# Fitting a nanobody to a ChrR-like cupin

The surface this binder covers is made of several loops and the neighbouring strands of a ChrR-like cupin domain-containing protein from Pseudomonadota. The binder is a nanobody of 116 residues. Every structure and binding outcome here is computed by a model, and none comes from an experiment.

Target sequence: MNEMFKAADNAVALKMPLGESLMLKSREIPWQSSDAPGFWVKPLIEDDHQGIRTWLMKVDAGAFSDMHGHSEYEQIYVLEGAFYDQDHEYGPGDFIVRAPGALHTAGSKEGAVVLLFYSPAPTGD

Starting nanobody: QLQLVESGGGLVQAGGSMRLSCAASGSIIDYFFGWHRQAPGKQRELVAAILLENTHYDDSVKGRFTISRDNTKNTVYLQMNSLKVEDTAVYYCARQDGGPAGRAYWGQGTQVTVSS

Computed backbone of the complex, before any changes:
């Protein structure tokens, strides 16, 4: 019996699979609050061993986070609404990639939902 | 528990210089650090930030303030030159982990007072 797909518990983010496909019904996961007011997350993948995270993030209307950054690559795809940083405003279908260490603000005037991917920076190997 | 301790504040004449230090209880490599300030009756604002090779400055301090760090001493610095009375505030060091939804660690602050 091949298992091409295994459903995970909706309350727990996925780990990276080894030889199977996994799914998760993100609409059944509650939004989790964060330390930043107006920023909510749904972790879809949390894999500390691989250094990989995939989250949904909801940004309430008027929410703003001042300059920050990460030592990972950050990829952002806008699903709903409009999301801005210090340079641009992005609408649905827009895609942003941020280099490790790139500093940026984050906010939304009318609310937004984005998909986030974090992956490790290449080492100087 | 990460602990951040600011020092170096005090009283200084307008036009003078001062260096603030933020000693971290652990490694500062690969972490985002910011200096924030809060003047009486105002909201806390980010003044300067550093991560890897990148820095950021608020427009009000650009050209006058310099953020730097010493990884061997686990210390982040804020060099403040050409100080103005408007720079008077409590200055806080902070580490921000992750993105907007990440965790922040704050020091207790150090007072900087600029007299005319």
């Amino acid at each position: 019996m091949n298992e091409m797909f295994k459903a995970a518990d909706n309350a727990v983010a996925l780990k990276m699979p080894l030889g199977e496909s996994l799914m998760l019904k993100s609409r059944e996961i509650p939004w989790q609050s964060s330390d930043a007011p107006g920023f909510w997350v749904k972790p879809l993948i949390e894999d500390d061993h691989q250094g990989i995270r995939t989250w949904l993030m909801k940004v309430d209307a008027g929410a703003f986070s001042d300059m920050h950054g990460h030592s990972e690559y950050e990829q952002i795809y806008v699903l709903e609404g409009a999301f801005y940083d210090q340079d641009h405003e992005y609408g649905p279908g827009d895609f942003i990639v941020r280099a490790p260490g790139a500093l940026h603000t984050a906010g939304s005037k009318e609310g937004a939902v984005v998909l986030l991917f974090y992956s490790p920076a290449p080492t100087g190997d | 528990q990460l602990q951040l301790v600011e020092s170096g504040g005090g009283l200084v004449q307008a036009g003078g210089s001062m260096r603030l230090s933020c000693a971290a209880s652990g490694s500062i490599i690969d972490y985002f650090f910011g200096w924030h300030r809060q003047a009486p009756g105002k909201q806390r604002e980010l003044v300067a930030a550093i991560l890897l090779e990148n820095t950021h400055y608020d427009d009000s301090v650009k050209g006058r303030f310099t953020i730097s760090r010493d990884n061997t001493k686990n210390t982040v610095y804020l060099q403040m030159n050409s100080l103005k009375v408007e720079d008077t505030a409590v200055y806080y060091c902070a580490r921000q982990d992750g993105g907007p939804a990440g965790r922040a660690y704050w020091g207790q602050g150090t007072q900087v007072t600029v007299s005319s």

Residues are numbered sequentially along each chain, not by an antibody scheme. Substitutions are always in the binder, and each variant is compared with the parent sequence, meaning the best design so far.

## The CDR loops around target His68

Q: Binder Gly98 grazes target His68 and His70, and binder Ala101 rests on target Trp55. What is the net effect on binding of p.Gly98Asp with p.Ala101Lys?

A: No net effect is predicted, so the parent sequence stays. Asp98 hydrogen-bonds to target His70, while Lys101 finds no lasting partner. A gain and a loss may cancel.

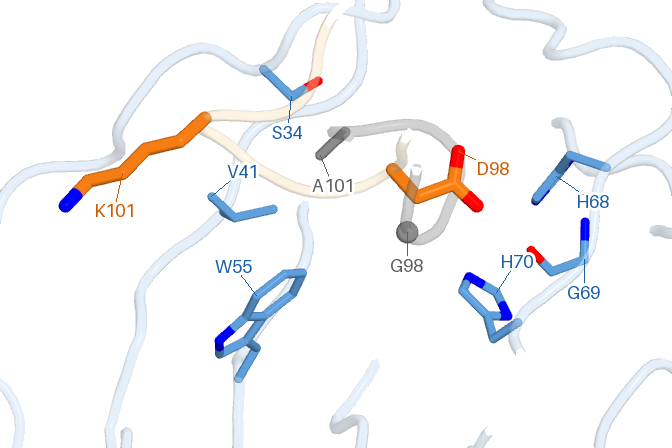
Substitutions p.Gly98Asp and p.Ala101Lys near target Trp55, His68 and His70, with old side chains gray, new ones orange and target residues blue. Each close-up shows one of several predicted models, with close polar atoms joined by dashes; the text follows the consensus of the predictions, so the two can differ.

Q: Binder Leu51 lies against target Gly69, His70, Gly101 and Leu103, and binder Pro100 against target Phe39, Ser65 and His68. Binder Gly99 and Arg103 make only glancing contact. How do p.Leu51Trp, p.Gly99Pro, p.Pro100Asn and p.Arg103Asp change binding?

A: They severely erode predicted binding, and the binder cannot be placed reliably. Tryptophan may crowd its site, or the shifted proline may reshape CDR3.

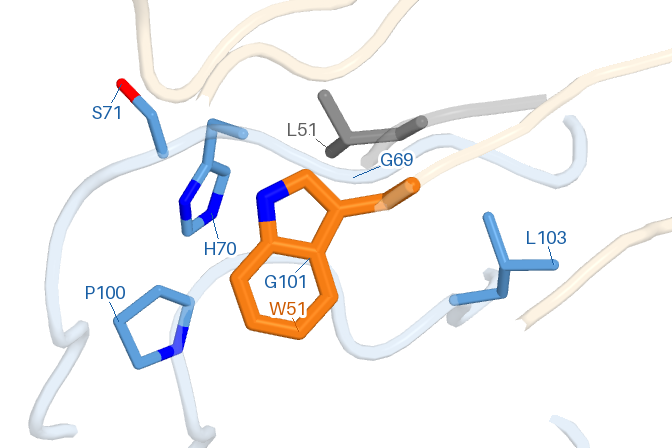
Substitution p.Leu51Trp beside target Gly69, His70, Gly101 and Leu103.

Q: Binder Gly99 skims target His68, His70 and Tyr118, while binder Pro100 meets target Phe39, Ser65 and His68. Would you expect p.Gly99Ser with p.Pro100Gly to destabilise the complex?

A: No, predicted stability stays about the same, and neither is kept. Ser99 hydrogen-bonds to target Glu74 and touches Tyr118, and the Gly100 backbone bonds to target His68. These polar contacts may offset the lost proline packing.

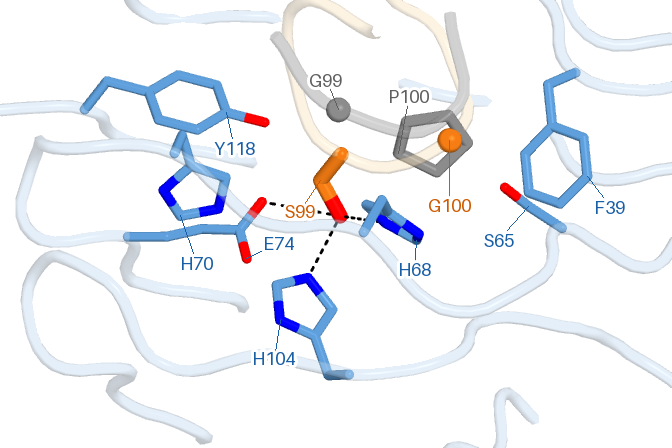
Substitutions p.Gly99Ser and p.Pro100Gly near target Phe39, His68, Glu74 and Tyr118.

Q: Binder Leu52 just reaches target Pro100 and Gly101, and binder Gln96 brushes target His68. Does p.Leu52Phe with p.Gln96Arg reduce binding?

A: No, predicted binding increases, and this variant becomes the parent sequence. Phe52 settles against target Ser71, Pro100 and Gly101. Arg96 lies along target His68 and hydrogen-bonds to target Ser65 and the Asp66 backbone. Both larger side chains seem to bridge gaps, though their contributions cannot be separated.

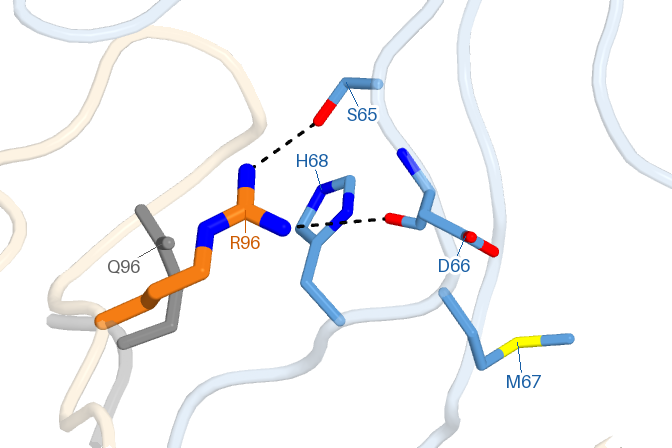
Substitution p.Gln96Arg beside target Ser65, Asp66, Met67 and His68.

## The loop at target Met67 and the nearby strands

Q: Binder Phe32 covers target Met67, His68, Gly69 and Leu103, and binder Pro100 now meets target Phe39, Met57, His68 and Ala106. What is the net effect of p.Phe32Ile with p.Pro100Leu?

A: A large net loss in predicted binding, with no dependable arrangement of the complex. Isoleucine may cover less than the flat ring does, or leucine may be too bulky for the proline's site.

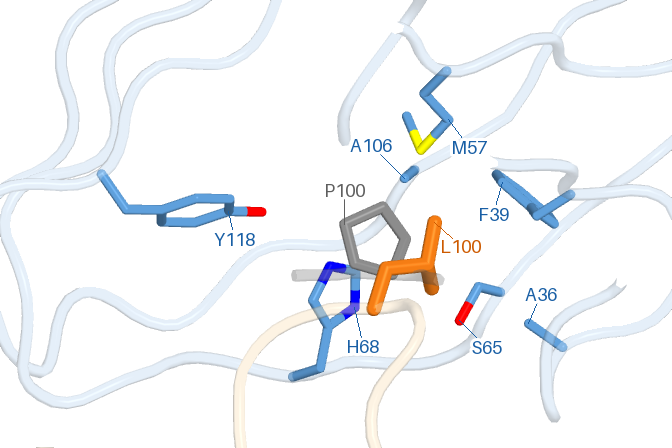
Substitution p.Pro100Leu among target Phe39, Met57, His68 and Ala106.

Q: Binder Asp30 grazes target Ser71, binder Phe32 and His56 share target Met67, and binder Arg96 bonds to target Ser65 and Asp66. How do p.Asp30Asn, p.Phe32Met, p.His56Phe and p.Arg96Met change binding?

A: They sharply erode predicted binding and leave the binder's position uncertain. Disturbing several contacts with the same target loop is a plausible cause.

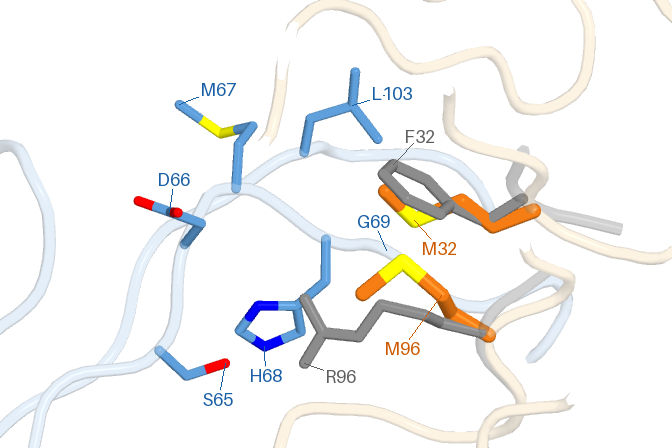
Substitutions p.Phe32Met and p.Arg96Met near target Ser65, Met67, His68 and Leu103.

Q: The backbones of binder Gly99 and Ala104 hydrogen-bond to target Tyr118 and Asp35, respectively. Would you expect p.Gly99Gln with p.Ala104His to destabilise the complex?

A: No, modelled stability is about level, and the parent sequence stands. Gln99 hydrogen-bonds to target His68 and Glu74, while His104 keeps the backbone bond and leans on target Asp35 and Ala36. Lost contacts with target Met57 and Ala106 may balance these gains.

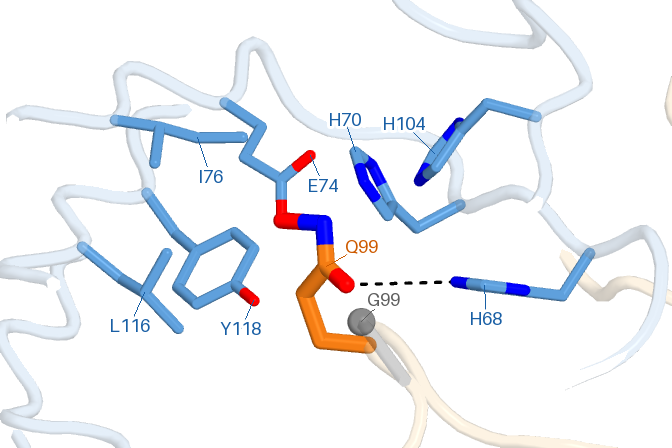
Substitution p.Gly99Gln near target His68, Glu74 and Tyr118.

Q: Binder Asn54 bonds to the target Gly101 backbone and touches target Leu103, while binder Arg96 engages target Ser65, Asp66 and His68. Does p.Asn54Val with p.Arg96Lys reduce binding?

A: No, predicted binding holds, though neither is carried forward. Both positions lose their hydrogen bonds, and Lys96 merely skims target Gly69. Val54 and binder Leu51 both meet target Leu103, so nonpolar packing may compensate.

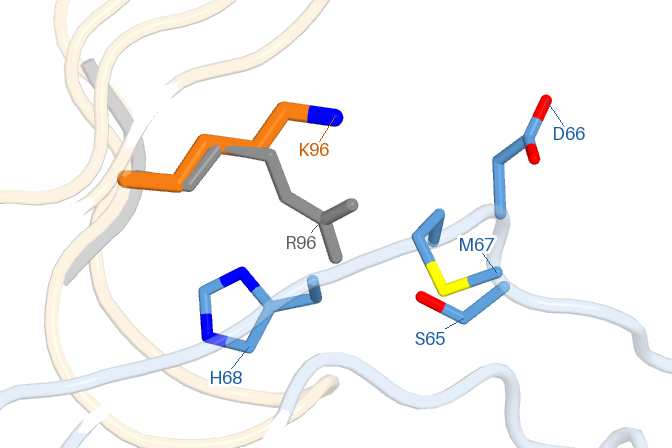
Substitution p.Arg96Lys beside target Ser65, Asp66 and His68.

Q: Binder Phe52 rests on target Ser71, Pro100 and Gly101, and binder Ala101 on target Met57. Binder Arg96 bonds to target Ser65 and Asp66, and binder Ala104 to target Asp35. What is the net effect of p.Phe52Arg, p.Arg96Lys, p.Ala101Leu and p.Ala104Ser?

A: A net loss in predicted binding. Leu101 reaches target Ser34, Val41 and Trp55, but the other new residues make only faint contact. Since Lys96 is tolerated in the previous variant, losing the Phe52 ring is a reasonable suspect.

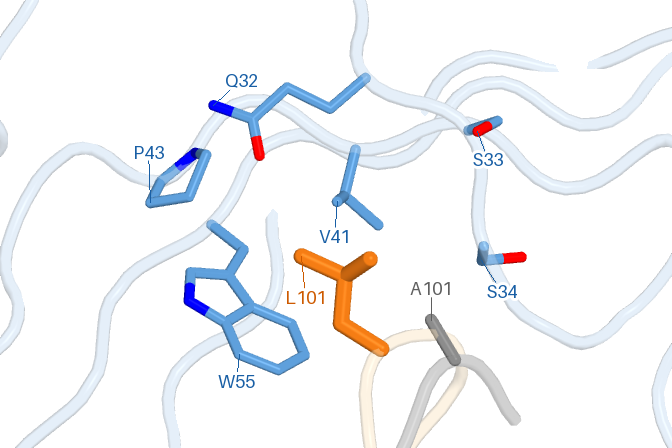
Substitution p.Ala101Leu near target Ser34, Val41 and Trp55, with the old binder laid onto the new pose.

Q: Binder Asp30 brushes target Ser71, and binder Arg96 engages target Ser65, Asp66 and His68. How does p.Asp30Ser with p.Arg96Ile change binding?

A: It erodes predicted binding. Ser30 stays peripheral, and Ile96 has no consistent target contact. A short, branched hydrocarbon probably cannot replace arginine's reach and polar tip.

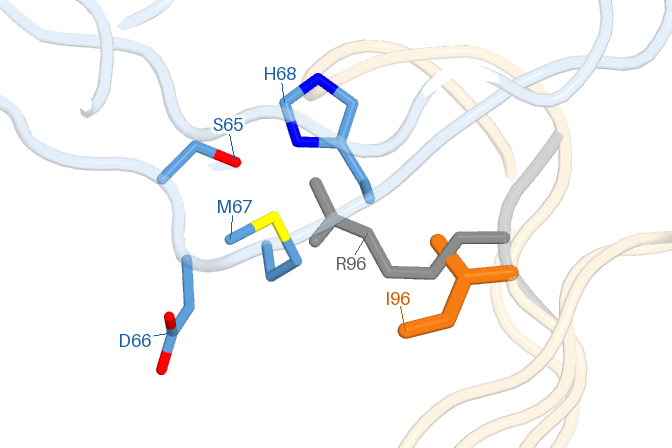
Substitution p.Arg96Ile beside target Ser65, Asp66 and His68.

## The span from target Asp35 to Ser71

Q: Binder Asp30 grazes target Ser71, and binder Gly98 skims target Arg53, His68 to His70, and Tyr118. Binder Ala101 meets target Met57, and the binder Ala104 backbone bonds to target Asp35. Would you expect p.Asp30Glu, p.Gly98Asp, p.Ala101Pro and p.Ala104Tyr to destabilise the complex?

A: No, it is predicted to be greatly stabilised, and all four enter the parent sequence. Asp98 lies against target His70 to Glu72 and hydrogen-bonds to the side chain and backbone of target Ser71, despite Glu72's like charge. Pro101 nestles against target Ser34, Phe39 and Val41, with backbone hydrogen bonding to target Asp35 and Ala36. Glu30 stays peripheral, and Tyr104 has no lasting contact. Asp98 brings no gain alongside Lys101 in the first variant, so it may depend on a loop shape that proline supports.

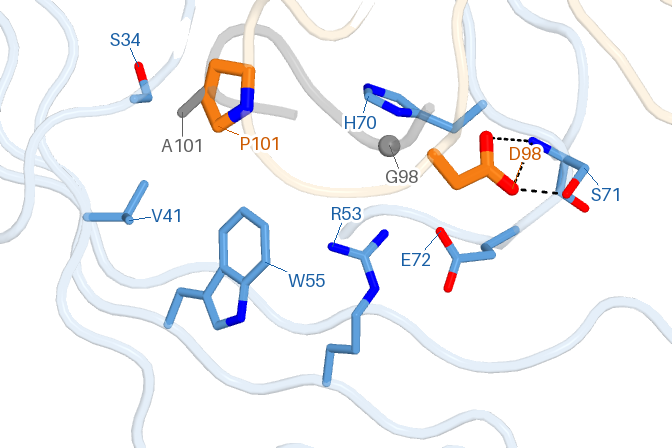
Substitutions p.Ala101Pro and p.Gly98Asp near target Ser34, Val41, His70, Ser71 and Glu72.

Q: Binder Glu30 brushes target Ser71, binder Asn54 and His56 touch target Leu103 and Met67 respectively, and binder Pro101 bonds to target Asp35 and Ala36. Do p.Glu30Asp, p.Asn54Gly, p.His56Gly and p.Pro101Thr reduce binding?

A: Yes, predicted binding falls steeply. The glycines give up most of those contacts, along with the bond to target Gly101. Thr101 touches target Ser34, Ala36 and Phe39 without the backbone bonds. Loosening CDR2 and CDR3 together probably explains the drop.

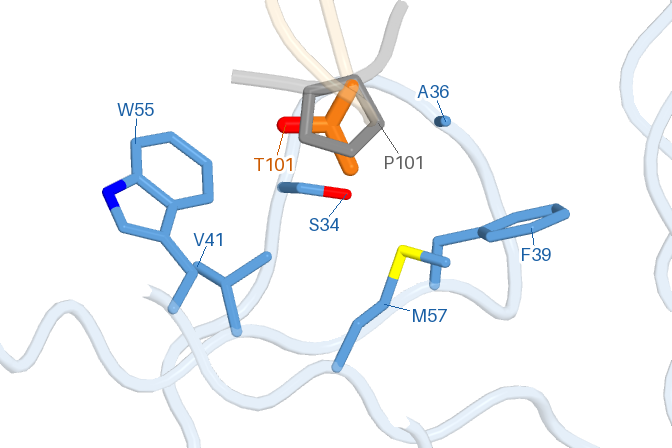
Substitution p.Pro101Thr near target Ser34, Ala36 and Phe39.

Q: Binder Ile29 has no regular target partner, and binder Glu30 grazes target Ser71. Binder Asp98 and Pro101 grip the target's Ser71 and Asp35 loops, respectively. What is the net effect of p.Ile29Ser, p.Glu30Asp, p.Asp98Gly and p.Pro101Ala?

A: A net loss in predicted binding. Gly98 and Ala101 make only light contact, while contacts at binder positions 29 and 30 are unchanged. This points to the CDR3 pair without separating its members.

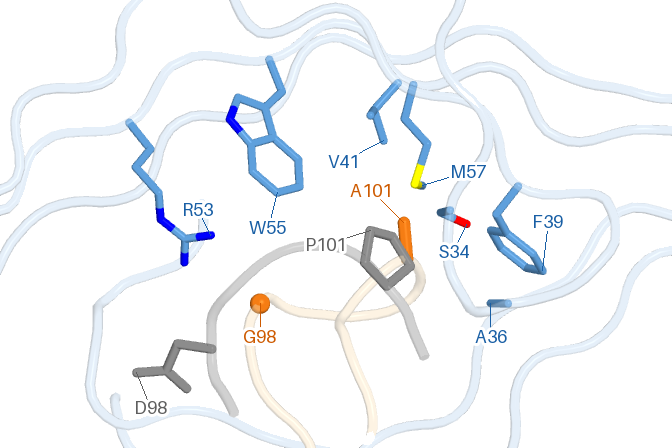
Substitutions p.Pro101Ala and p.Asp98Gly near target Ser34, Ala36, Phe39 and Arg53.

## CDR2 and CDR3 at target His70

Q: Binder Leu51 lies on target Gly69, His70 and Gly101. Binder His56 and Arg96 touch target Met67 and His68 respectively, and binder Gly99 skims target Arg53 and Trp55. How do p.Leu51Tyr, p.His56Leu, p.Arg96Thr and p.Gly99Val change binding?

A: They heavily erode predicted binding, leaving no trustworthy contacts to interpret. As with tryptophan, an aromatic ring may overfill position 51, although neither is tested alone.

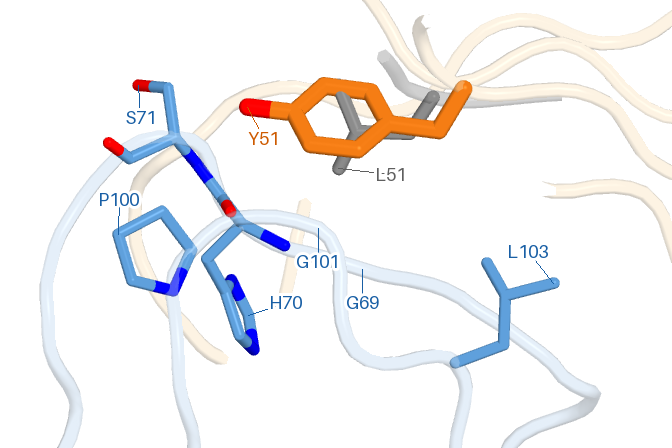
Substitution p.Leu51Tyr beside target Gly69, His70 and Gly101.

Q: Binder Leu51 and Phe52 share target Gly101, binder Asp98 bonds to target Ser71, and binder Pro101 meets target Ser34, Phe39 and Val41. Would you expect p.Leu51Asn, p.Phe52Lys, p.Asp98Ala and p.Pro101Ser to destabilise the complex?

A: Yes, strong destabilisation is predicted, and the binder finds no convincing placement. The likely cost is losing nonpolar packing and aspartate's hydrogen bonds at once.

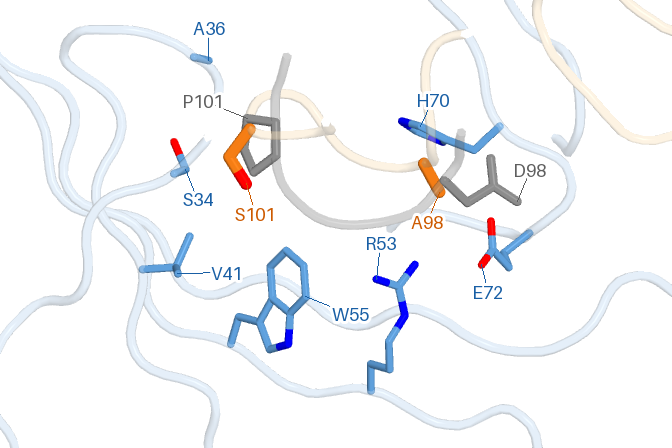
Substitutions p.Pro101Ser and p.Asp98Ala near target Ser34, Val41, His70 and Glu72.

Q: Binder Arg96 rests on target His68, and binder Asp98 engages target His70, Ser71 and Glu72. Does p.Arg96Ile with p.Asp98Gly reduce binding?

A: Yes, predicted binding drops a long way. Ile96 still touches target His68, and the Gly98 backbone bonds to it, but the bonds to target Ser71 vanish. Unchanged binder Pro101 also loses its backbone bonds, suggesting that these CDR3 positions work together.

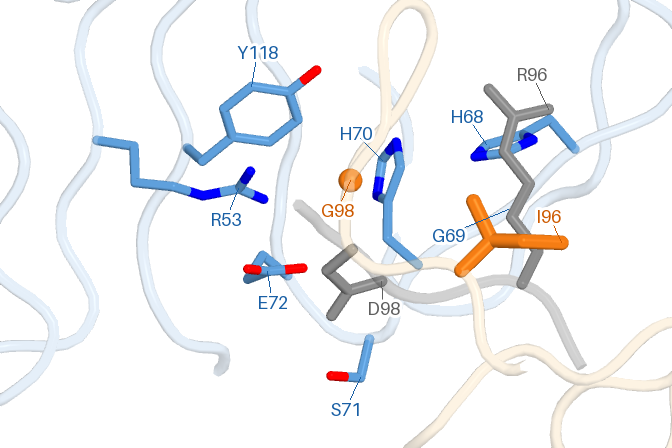
Substitutions p.Asp98Gly and p.Arg96Ile near target His68, His70, Ser71 and Glu72.

Q: Binder Asp98 bonds to target Ser71, and binder Pro101 to target Asp35 and Ala36, while binder Gly102 and Arg103 brush target Asp35. What is the net effect of p.Asp98His, p.Pro101Asp, p.Gly102Glu and p.Arg103Tyr?

A: A net loss in predicted binding. His98 hydrogen-bonds to target Arg53 and meets target Trp55, His70 and Tyr118, and Glu102 pairs backbones with target Asp35. Asp101 and Tyr103 hardly engage. The new contacts apparently cannot replace those of Asp98 and Pro101.

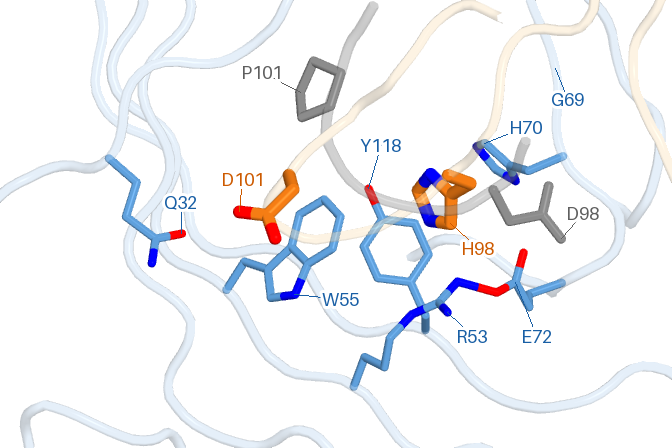
Substitutions p.Asp98His and p.Pro101Asp near target Gln32, Arg53, Trp55 and His70.

## The whole interface

The best design carries p.Asp30Glu, p.Leu52Phe, p.Gln96Arg, p.Gly98Asp, p.Ala101Pro and p.Ala104Tyr. It is predicted to bind far better than the start, with moderate confidence in the modelled interface.

Final nanobody: QLQLVESGGGLVQAGGSMRLSCAASGSIIEYFFGWHRQAPGKQRELVAAILFENTHYDDSVKGRFTISRDNTKNTVYLQMNSLKVEDTAVYYCARRDDGPPGRYYWGQGTQVTVSS

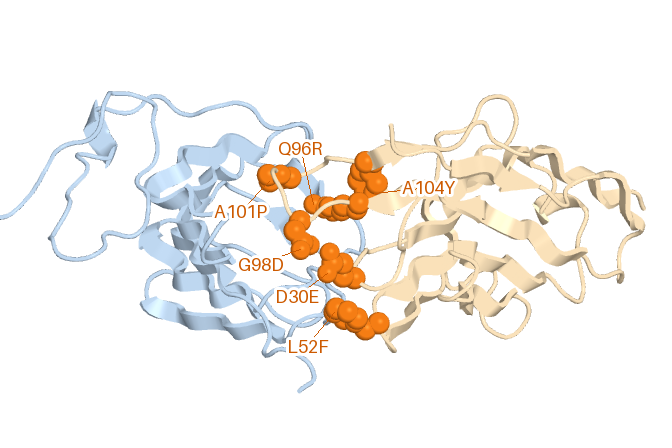
The final complex, with the target pale blue, the binder pale orange and side chains that differ from the start shown as orange spheres.

The predictions favour a CDR3 held at both target loops: aspartate at binder position 98 to hydrogen-bond with target Ser71, and a compact, rigid proline at 101 against target Ser34 to Ala36, Phe39 and Val41. Binder position 96 seems to suit a long, basic side chain near target His68, and binder Pro100 sits against target Trp55.

They also favour nonpolar cover over the adjoining loops, with binder Phe32 on target Met67, His68 and Leu103, and binder Leu51 and Phe52 around target Gly101. Binder Leu46, Asn54 and His56 complete that patch.

The variants predicted to lose binding suggest avoiding large aromatics at binder position 51, loss of the rings at 32 and 52, isoleucine at 96, paired glycines at 54 and 56, and breaking up Asp98 and Pro101. Because every variant combines substitutions, each of these preferences remains an inference.